Designing an antibody Fv against translation initiation factor IF-1

A surface of mixed charge poses an awkward problem: a side chain that complements one residue may repel its neighbour. The site considered here, on translation initiation factor IF-1 from an Acidobacteriota bacterium, includes a loop in which a proline and a tyrosine run directly into two aspartates and two arginines. A binder must accommodate all of them while paying for the water it displaces.

The target sequence is: MTAGRGATGKLVEAVVEEELPNALFRLTLADRTQVLAHVGDKRANDFLRLLPGDRVEVRLSPYDDRRGRILRRVRQ

The starting Fv is: VH: QVQLLQSGAELVRPGASVTLSCKASGYTFTSSFIHWVKQTPVRGLDWIGAFHPRTEIFASNQKVKGRAILTADKSSSTAYMELRSLTSEDSAVYYCTRLKSEDRGSVWGTGTTVTVSS VL: DVLMTQTPLSLPVSLGGQASISCRSSQSLLDPFGDQRLEWYLQKPGQSPKLLIYKASNRYSGVPDRFSGSGSGTDFTLKISRVETEDLGVYYCFQSVQAPLTFGGGTKLEIK

Structure prediction before any mutation:
């Protein structure tokens, strides 16, 4: 039984603005949009420590324009 | 103030295509997804998909099997849905909507009735 | 897909009475952000749907406090106290935890 999962969210670069409770992060995109994000694969990213100013690669939600999933930190 | 104004009723034949429009006003069109929802008496409300005017990110329900093409024209603040290869099962009322988010309220369009008649 | 099951399908009620509508999902609606991604909508005859409740229990702007939402995980309830004629119509629950986004089948609230 195939579900209606026709689209994958877009990958974009964002900047960490602040860490929030429960391992959530507020990010700022290039267009100044703020999104709330969680770390996508917690096992692969167990040691990921993100600080304000860090650049990250984010998969944006394909239907919620204020949510995303952090995939990795982008090397500076 | 914030509005989604939809195009008028459509009467079309099976096999044809139709394009429905959804004109936004009163908010920054490019900052939010526009979602499309189908309504019939039997099935109620069915989500078709969403399209973001700025990023062009989209999602769609596999039940429409790629027949719904979602686009937008940023200069006119208008979202579009093209439905292809129409059958009588596509006869419905179609809504566009901006769903509630953290910093945006819920807005629903006025609806467009599509009738597919052989 | 997340299946949303509403009960009852039709709910007759006396004016001034109480109504209770159940919505059950085939999987948890708790998202990674800690939100229950469950909304309730009312569609009055001849109108577009209107949001009543978001995140399972928060009343949307302008919604009277006789509407209350509750529940978590897979089991959610909308309660309406002191039902008025303006409350009549079809109620839908809606999930946005994953695509495809899905609605319940609807509950028609009507006068006995």
């Amino acid at each position: 039984m195939t579900a209606g999962r026709g689209a994958t969210g877009k990958l974009v670069e964002a900047v960490v603005e602040e860490e929030l409770p429960n391992a959530l992060f507020r990010l700022t995109l290039a267009d100044r949009t703020q999104v709330l994000a969680h770390v996508g694969d917690k096992r692969a990213n167990d040691f990921l420590r993100l600080l304000p100013g860090d650049r990250v690669e984010v998969r944006l939600s394909p239907y919620d324009d204020r949510r995303g999933r952090i995939l990795r930190r982008v090397r500076q | 103030q914030v509005q989604l104004l939809q195009s008028g009723a459509e009467l079309v034949r099976p096999g044809a295509s139709v394009t429905l429009s959804c004109k936004a006003s009163g908010y920054t069109f490019t900052s939010s997804f526009i979602h499309w929802v189908k309504q019939t008496p039997v099935r109620g409300l069915d989500w078709i998909g969403a399209f973001h005017p700025r990023t062009e990110i989209f999602a769609s329900n596999q039940k429409v099997k790629g027949r719904a093409i979602l686009t937008a024209d940023k200069s006119s603040s208008t979202a579009y849905m093209e439905l292809r290869s129409l059958t009588s099962e596509d006869s419905a009322v179609y809504y566009c909507t901006r769903l509630k988010s953290e910093d945006r309220g819920s807005v629903w369009g006025t609806g467009t009735t599509v009738t597919v008649s052989s | 897909d997340v299946l949303m099951t509403q009960t009852p399908l039709s709910l007759p009620v006396s004016l001034g009475g109480q109504a209770s509508i159940s919505c059950r999902s085939s999987q948890s609606l708790l998202d990674p952000f800690g939100d229950q991604r469950l909304e309730w909508y009312l569609q009055k005859p001849g109108q577009s749907p209107k949001l009543l409740i978001y995140k399972a229990s928060n009343r949307y702007s302008g919604v009277p406090d006789r509407f209350s939402g509750s529940g978590s995980g897979t089991d959610f309830t909308l309660k309406i106290s002191r039902v008025e004629t303006e409350d009549l119509g079809v109620y839908y629950c809606f999930q946005s935890v994953q695509a495809p986004l899905t609605f319940g089948g609807g509950t028609k609230l009507e006068i006995k």

All structures and outcomes here come from computation, and none from measured binding. Numbering is sequential along each chain rather than by an antibody scheme. Binder residues carry the label VH or VL, and unlabelled residues belong to the target. Each round mutates the template, meaning the best design so far.

In the starting model, VH F33 lies along the target loop from P62 to D65, while VH H35 and CDR-L3 meet Y63. Acidic residues of CDR-H3 face R66 and R67.

Round 1. The variant VH A59G + VL A99T is predicted to bind more weakly than the template. VH A59 grazes A7 and P62, whereas glycine makes no lasting contact. VL T99 rests against Y63 as the alanine does, and elsewhere VH D103 stops packing against R66. Either the missing methyl group or a new hydroxyl beside the aromatic ring could be responsible, and neither mutation is kept.

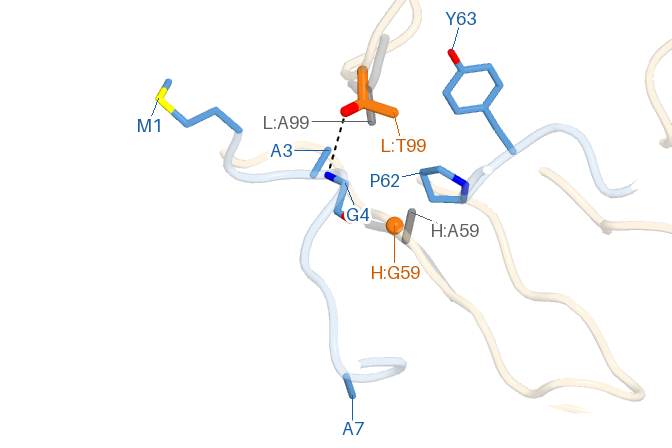
VH A59G and VL A99T are shown near target A7, P62 and Y63, with old side chains in gray, new ones in orange and target residues in blue. Throughout, dashed lines are the polar contacts of just the one model drawn; the text follows the consensus of the predictions, so the two can differ.

Round 2. With VH S31W + VH I57E + VL F33A, the binder is expected to bind far less tightly. In the template, VH S31 makes a backbone hydrogen bond to R66, VH I57 covers K10, L60 and P62, and VL F33 lies against L24, L36, A37, H38 and R67. The variant cannot be placed reliably on the target. Removing two hydrophobic contacts at once is a plausible cause, although the bulky tryptophan may contribute. The template stands.

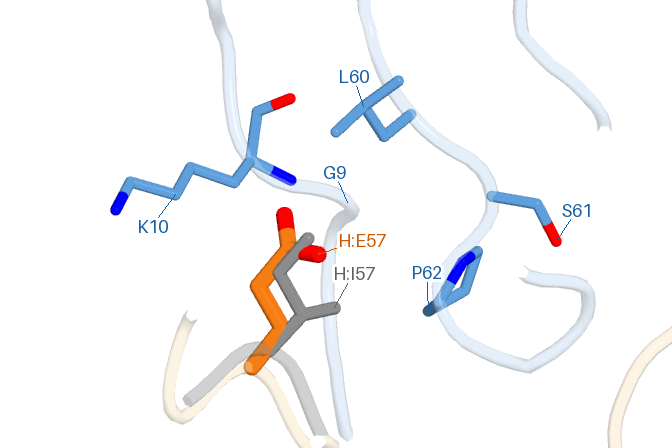
VH I57E is overlaid on the template's pose beside target K10, L60 and P62.

Round 3. With VH D103Y + VL P100K installed, the Fv is predicted to be a much inferior binder. Tyrosine cannot reproduce the salt bridge from VH D103 to R66. VL P100 has no stable target contact, but proline restricts the backbone and may shape CDR-L3. No dependable complex emerges to distinguish these explanations, and the pair is discarded.

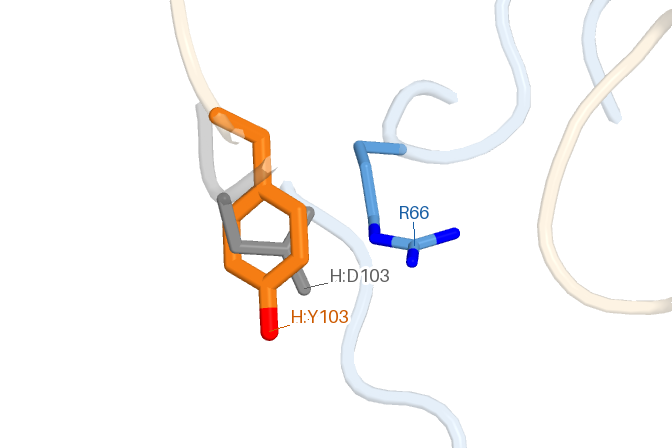
VH D103Y is overlaid on the template's pose beside target R66.

Round 4. In the VL Q98Y + VL A99S variant, modelled recognition of the target is far poorer than in the template. Both original residues engage Y63, VL Q98 through a backbone hydrogen bond and VL A99 through packing. The variant has no well-defined binding mode, so damage to the fit around Y63 is only an inference. The template is unchanged.

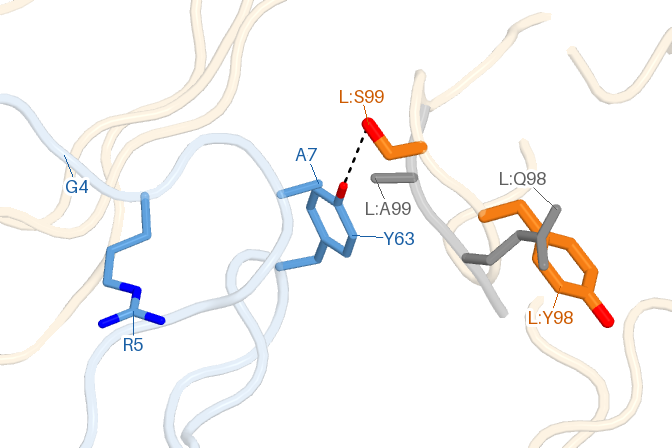
VL Q98Y and VL A99S appear with target R5, A7 and Y63.

Round 5. VH S106D + VL S96A + VL A99S probably impairs binding severely, according to the prediction. In the template, VH S106 makes no sustained contact, VL S96 brushes Y63 and VL A99 packs against it. The variant finds no reliable placement and is dropped. Three setbacks now involve a hydroxyl at VL 99, suggesting a nonpolar preference there, though other mutations accompany it each time.

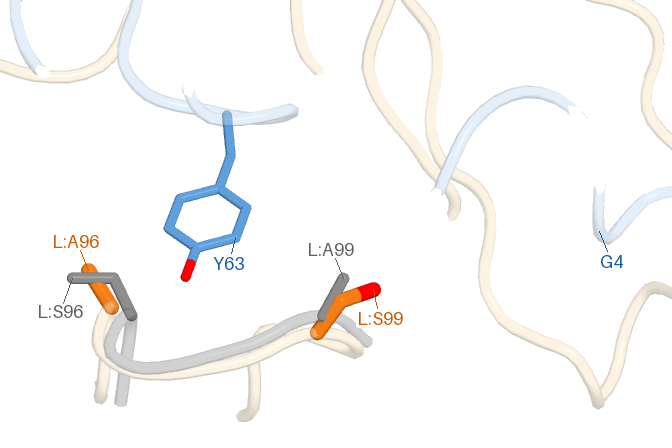
VL S96A and VL A99S appear with target G4 and Y63.

Round 6. In the calculations, VL F33R + VL R37Y appears to compromise binding greatly. The first mutation puts a positive charge where a ring meets a largely nonpolar patch beside R67. The second removes the charge that pairs with D64. Either could explain why no trustworthy complex is obtained, and both original residues stay.

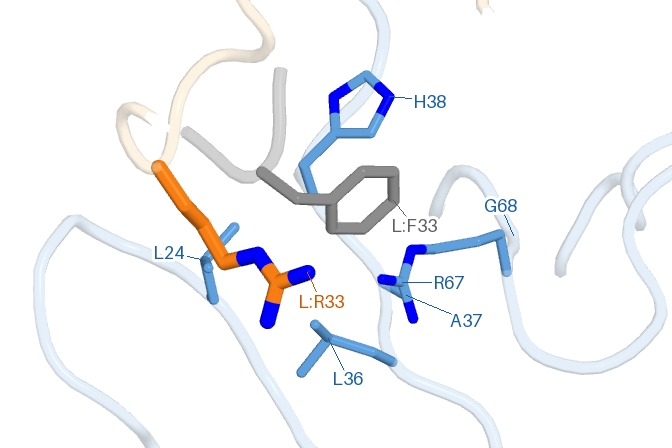
VL F33R is overlaid on the template's pose near target L24, L36, H38 and R67.

Round 7. The variant VH E102Q + VL P100S is computed to bind more weakly than the template. The salt bridge from VH E102 to R67 dwindles to a glancing contact with the neutral amide, while VL 100 remains out of steady contact. VH F33 gains S61, and VH I57 trades K10 for G9. The cost may lie in the lost charge or in a looser CDR-L3, and the template is retained.

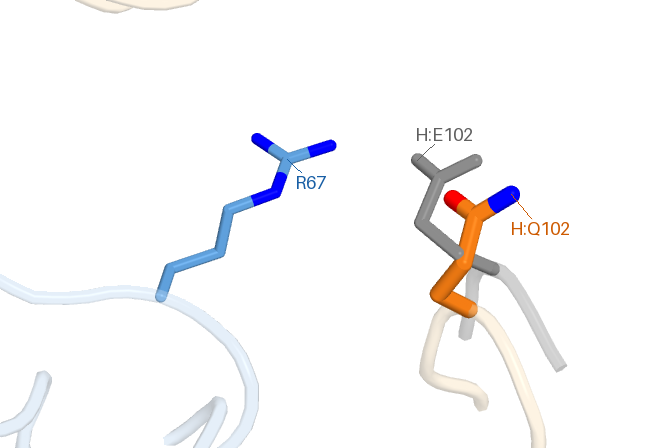
VH E102Q is shown with target R67.

Round 8. With VH S31Y + VH I57E, the binder is expected to bind less tightly. VH Y31 keeps the backbone bond to R66 and adds packing against target D31. VH E57 leaves K10, L60 and P62 to touch G9 and form a salt bridge with R59. VH F33 gains S61, but VH H35 loses its hydrogen bond to the Y63 backbone. The new contacts apparently fail to repay these losses, so the pair is set aside.

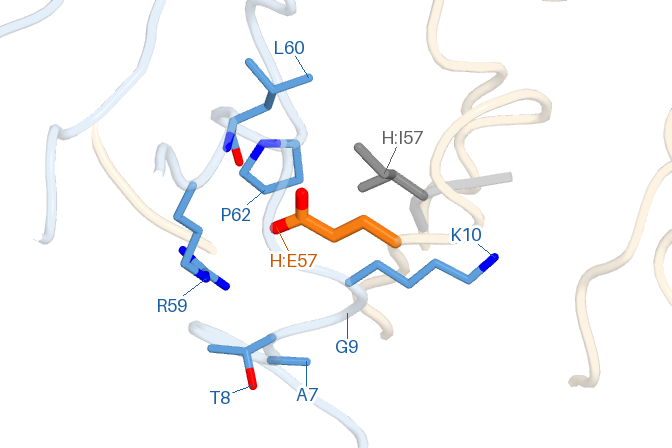
VH I57E is shown among target G9, K10, R59, L60 and P62.

Round 9. With VH I57G + VH F58K + VL A99P installed, the Fv is predicted to be a superior binder. Glycine gives up the packing of VH I57, VH K58 only skims A7, T8 and P62, and VL P99 keeps the contact with Y63. These contacts do not explain the gain. Proline may stiffen CDR-L3 in a useful shape, but its effect is not isolated. All three mutations enter the template.

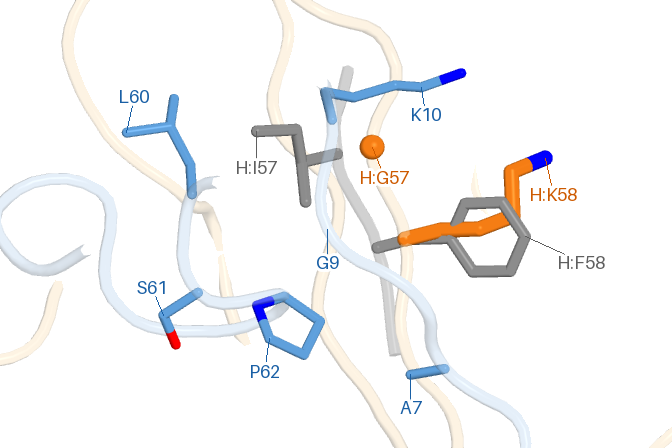
VH I57G and VH F58K appear with target A7, K10, L60 and P62.

Round 10. In the VH S31E + VH H35D variant, predicted recognition is far poorer than in the template. There, VH S31 makes its backbone bond to R66 and VH H35 lies against Y63. The variant cannot be positioned with confidence and is rejected. Aspartate is short and costly to strip of water, so it may be a poor substitute for a ring beside Y63, although the glutamate could also matter.

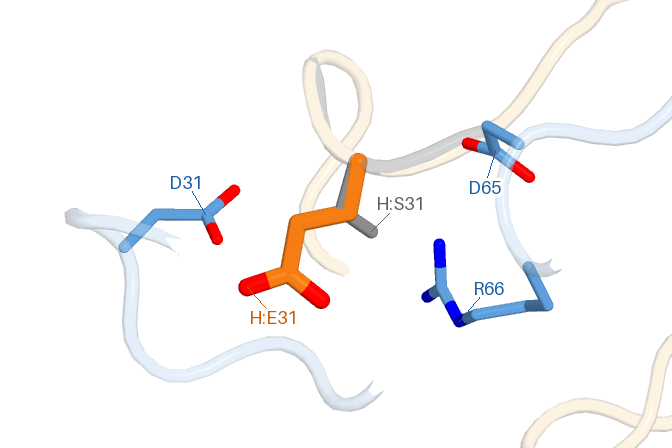
VH S31E is overlaid on the template's pose near target D31, D65 and R66.

Round 11. VH R104K + VL P100V probably impairs binding severely, as modelled. VH R104 sits near the like charge of R66, and lysine preserves that charge. No reliable complex is available to explain so large an effect. However, all three variants that replace VL P100 have fared worse, which suggests a structural role for this proline. The template stands.

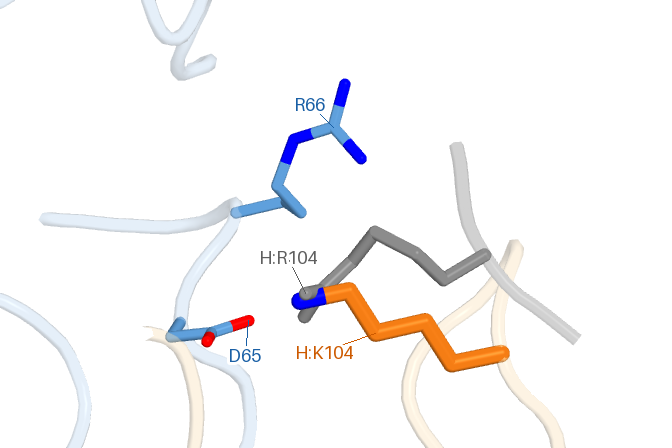
VH R104K is shown with target D65 and R66.

Round 12. In the calculations, VH R104H + VL S96L appears to boost binding. The largely neutral histidine removes a positive charge near R66, and it both packs against D65 and hydrogen-bonds to it. VL L96 turns a faint contact with Y63 into a backbone hydrogen bond. Either change could outweigh the accompanying loss of packing between VH H52 and D65, and both are carried forward.

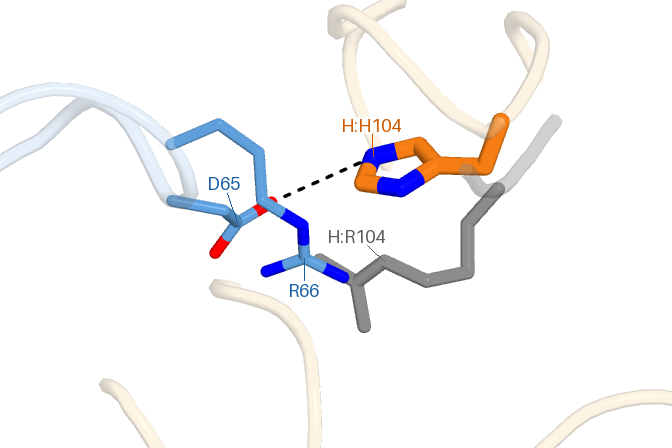
VH R104H is shown with target D65 and R66.

Round 13. The variant VH G57I + VH E102D is predicted to bind more strongly than the template. Isoleucine again covers K10, L60 and P62, suggesting that round 9 succeeds despite its glycine. The shorter VH D102 keeps the salt bridge to R67 but gives up packing against R66. VH S60 gains a hydrogen bond to G6, backbone to backbone, while VH S31 loses its bond to R66 and VL D31 comes near the like charge of D64. Restored hydrophobic packing may well tip the balance, and both mutations join the template.

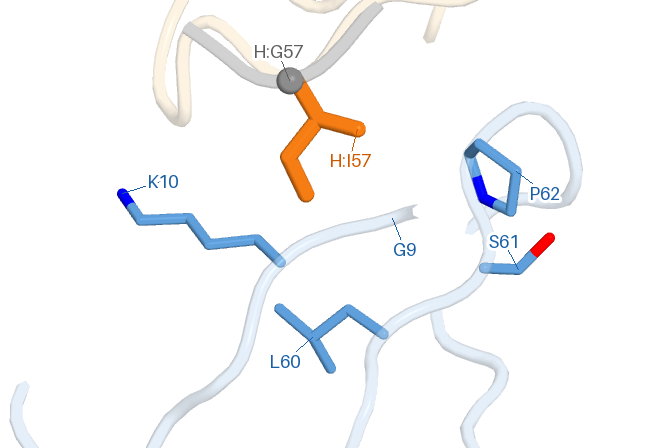
VH G57I is shown beside target K10, L60 and P62.

Round 14. With VH K58N + VH K100R + VH H104P, the binder is expected to bind far less tightly. VH 58 remains marginal, VH R100 brings positive charge near R66, and VH P104 forfeits the hydrogen bond to D65. New bonds join VH S32 to D65 and VH S101 to D64, and VL D31 no longer crowds D64, but VH S60 loses G6 and VL P99 loses A7. Repulsion and an altered CDR-H3 backbone are both plausible causes. None of the mutations is kept.

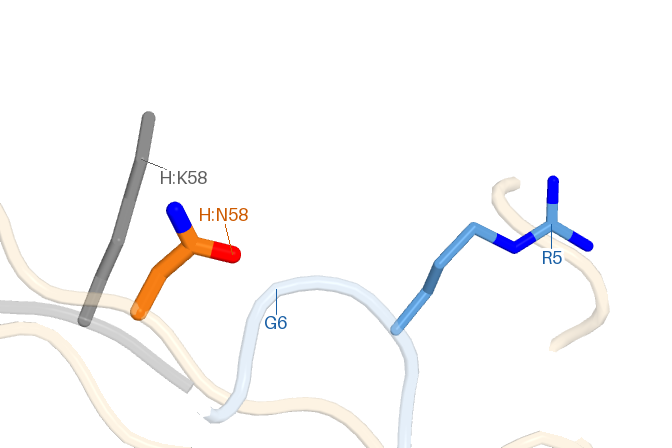
VH K58N is shown with target R5 and G6.

Round 15. With VH D102E + VH D103Y installed, the Fv is predicted to be a roughly equivalent binder. VH E102 scarcely reaches R67, VH Y103 lies against R66 without a salt bridge, and the bond from VH S60 to G6 disappears. Aromatic packing against arginine may compensate, or the two ion pairs may contribute little. This tolerance shifts suspicion in rounds 3 and 7 toward the loss of VL P100, although the template has since changed. The pair is not adopted.

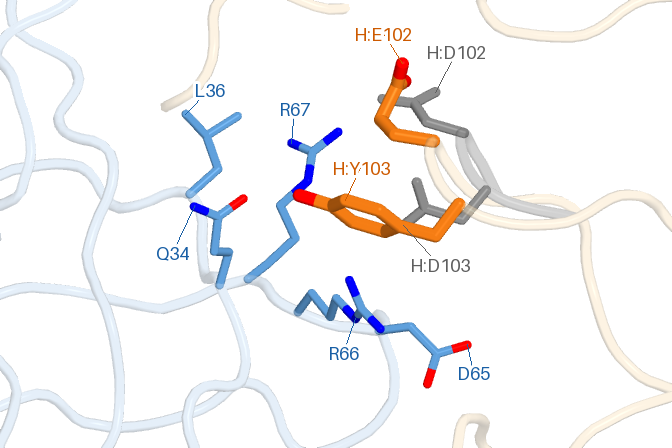
VH D102E and VH D103Y appear with target D65, R66 and R67.

Round 16. In the VH I57T + VH S101R variant, computed recognition is far poorer than in the template. Threonine only grazes K10 and P62 and no longer reaches L60. VH R101 packs against D64 and R66 and pairs with D65, at the price of approaching the charge of R66. VH H52 and VH T55 gain contacts, but the backbone bonds linking VH F33 to D65 and VH H35 to Y63 vanish, as does packing of VH A59 against P62. The fit along the loop seems disturbed, and the template is retained.

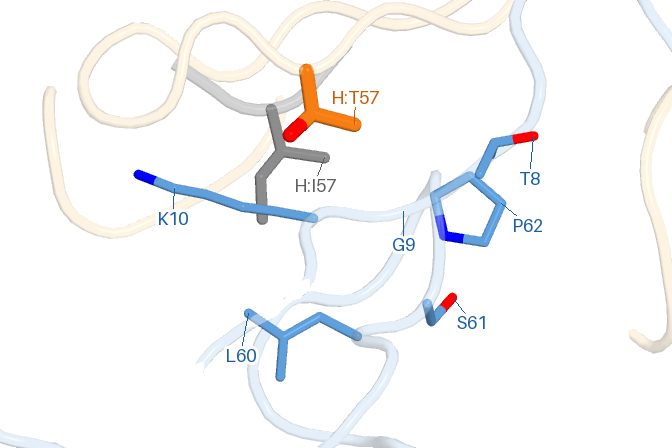
VH I57T is shown among target T8, G9, K10, L60 and P62.

Round 17. VL F33Y + VL L101W probably impairs binding severely, according to the prediction. Tyrosine adds a hydroxyl to the ring that rests on L24, L36 and their neighbours, while tryptophan greatly enlarges a side chain touching Y63. No credible placement is found, so crowding or a buried hydroxyl remains conjecture. Neither mutation is kept.

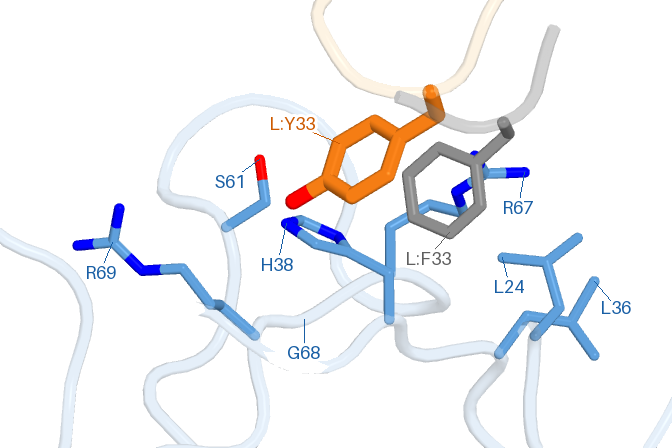
VL F33Y is shown near target L24, L36, H38 and R67.

The best design is the template from round 13, which is predicted to bind far better than the starting Fv and has a confidently modelled interface. It carries VH F58K + VH E102D + VH R104H + VL S96L + VL A99P.

Its sequence is: VH: QVQLLQSGAELVRPGASVTLSCKASGYTFTSSFIHWVKQTPVRGLDWIGAFHPRTEIKASNQKVKGRAILTADKSSSTAYMELRSLTSEDSAVYYCTRLKSDDHGSVWGTGTTVTVSS VL: DVLMTQTPLSLPVSLGGQASISCRSSQSLLDPFGDQRLEWYLQKPGQSPKLLIYKASNRYSGVPDRFSGSGSGTDFTLKISRVETEDLGVYYCFQLVQPPLTFGGGTKLEIK

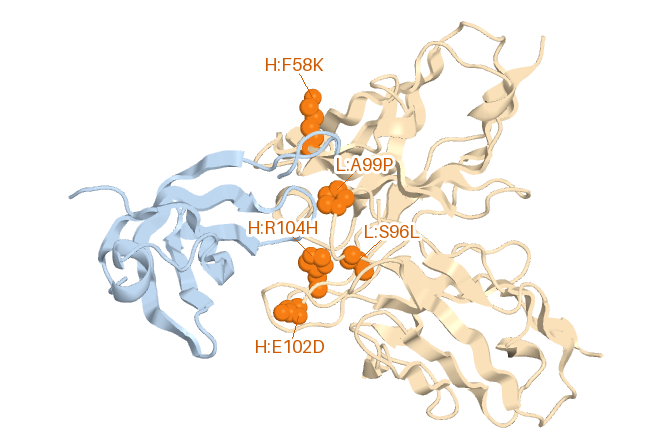
The whole final complex shows the target in pale blue and the binder in pale orange, with side chains that differ from the start as orange spheres.

The predictions favor a binder that closely follows the target loop from P62 to R67. VH F33 and VH H35 supply rings and hydrogen bonds involving the backbone. Around Y63, VL L96 and VL V97 make backbone bonds, and the nonpolar VL P99 and VL L101 provide packing, probably supported by VL P100. Two hydrophobic contacts flank this core: isoleucine at VH 57 against K10, L60 and P62, and phenylalanine at VL 33 against L24, L36 and H38.

For the charged residues, the predictions favor VL R37 opposite D64, VH R54 opposite target D31, and a largely neutral hydrogen-bonding histidine at VH 104 beside D65. Aspartates at VH 102 and VH 103 suit R67 and R66, though their salt bridges appear replaceable. Since every round combines mutations, these individual preferences remain inferences. The changes to avoid appear to be positive charge near R66, polar groups at the hydrophobic contacts or at VL 99, an acid or a very bulky side chain against Y63, and loss of the proline at VL 100.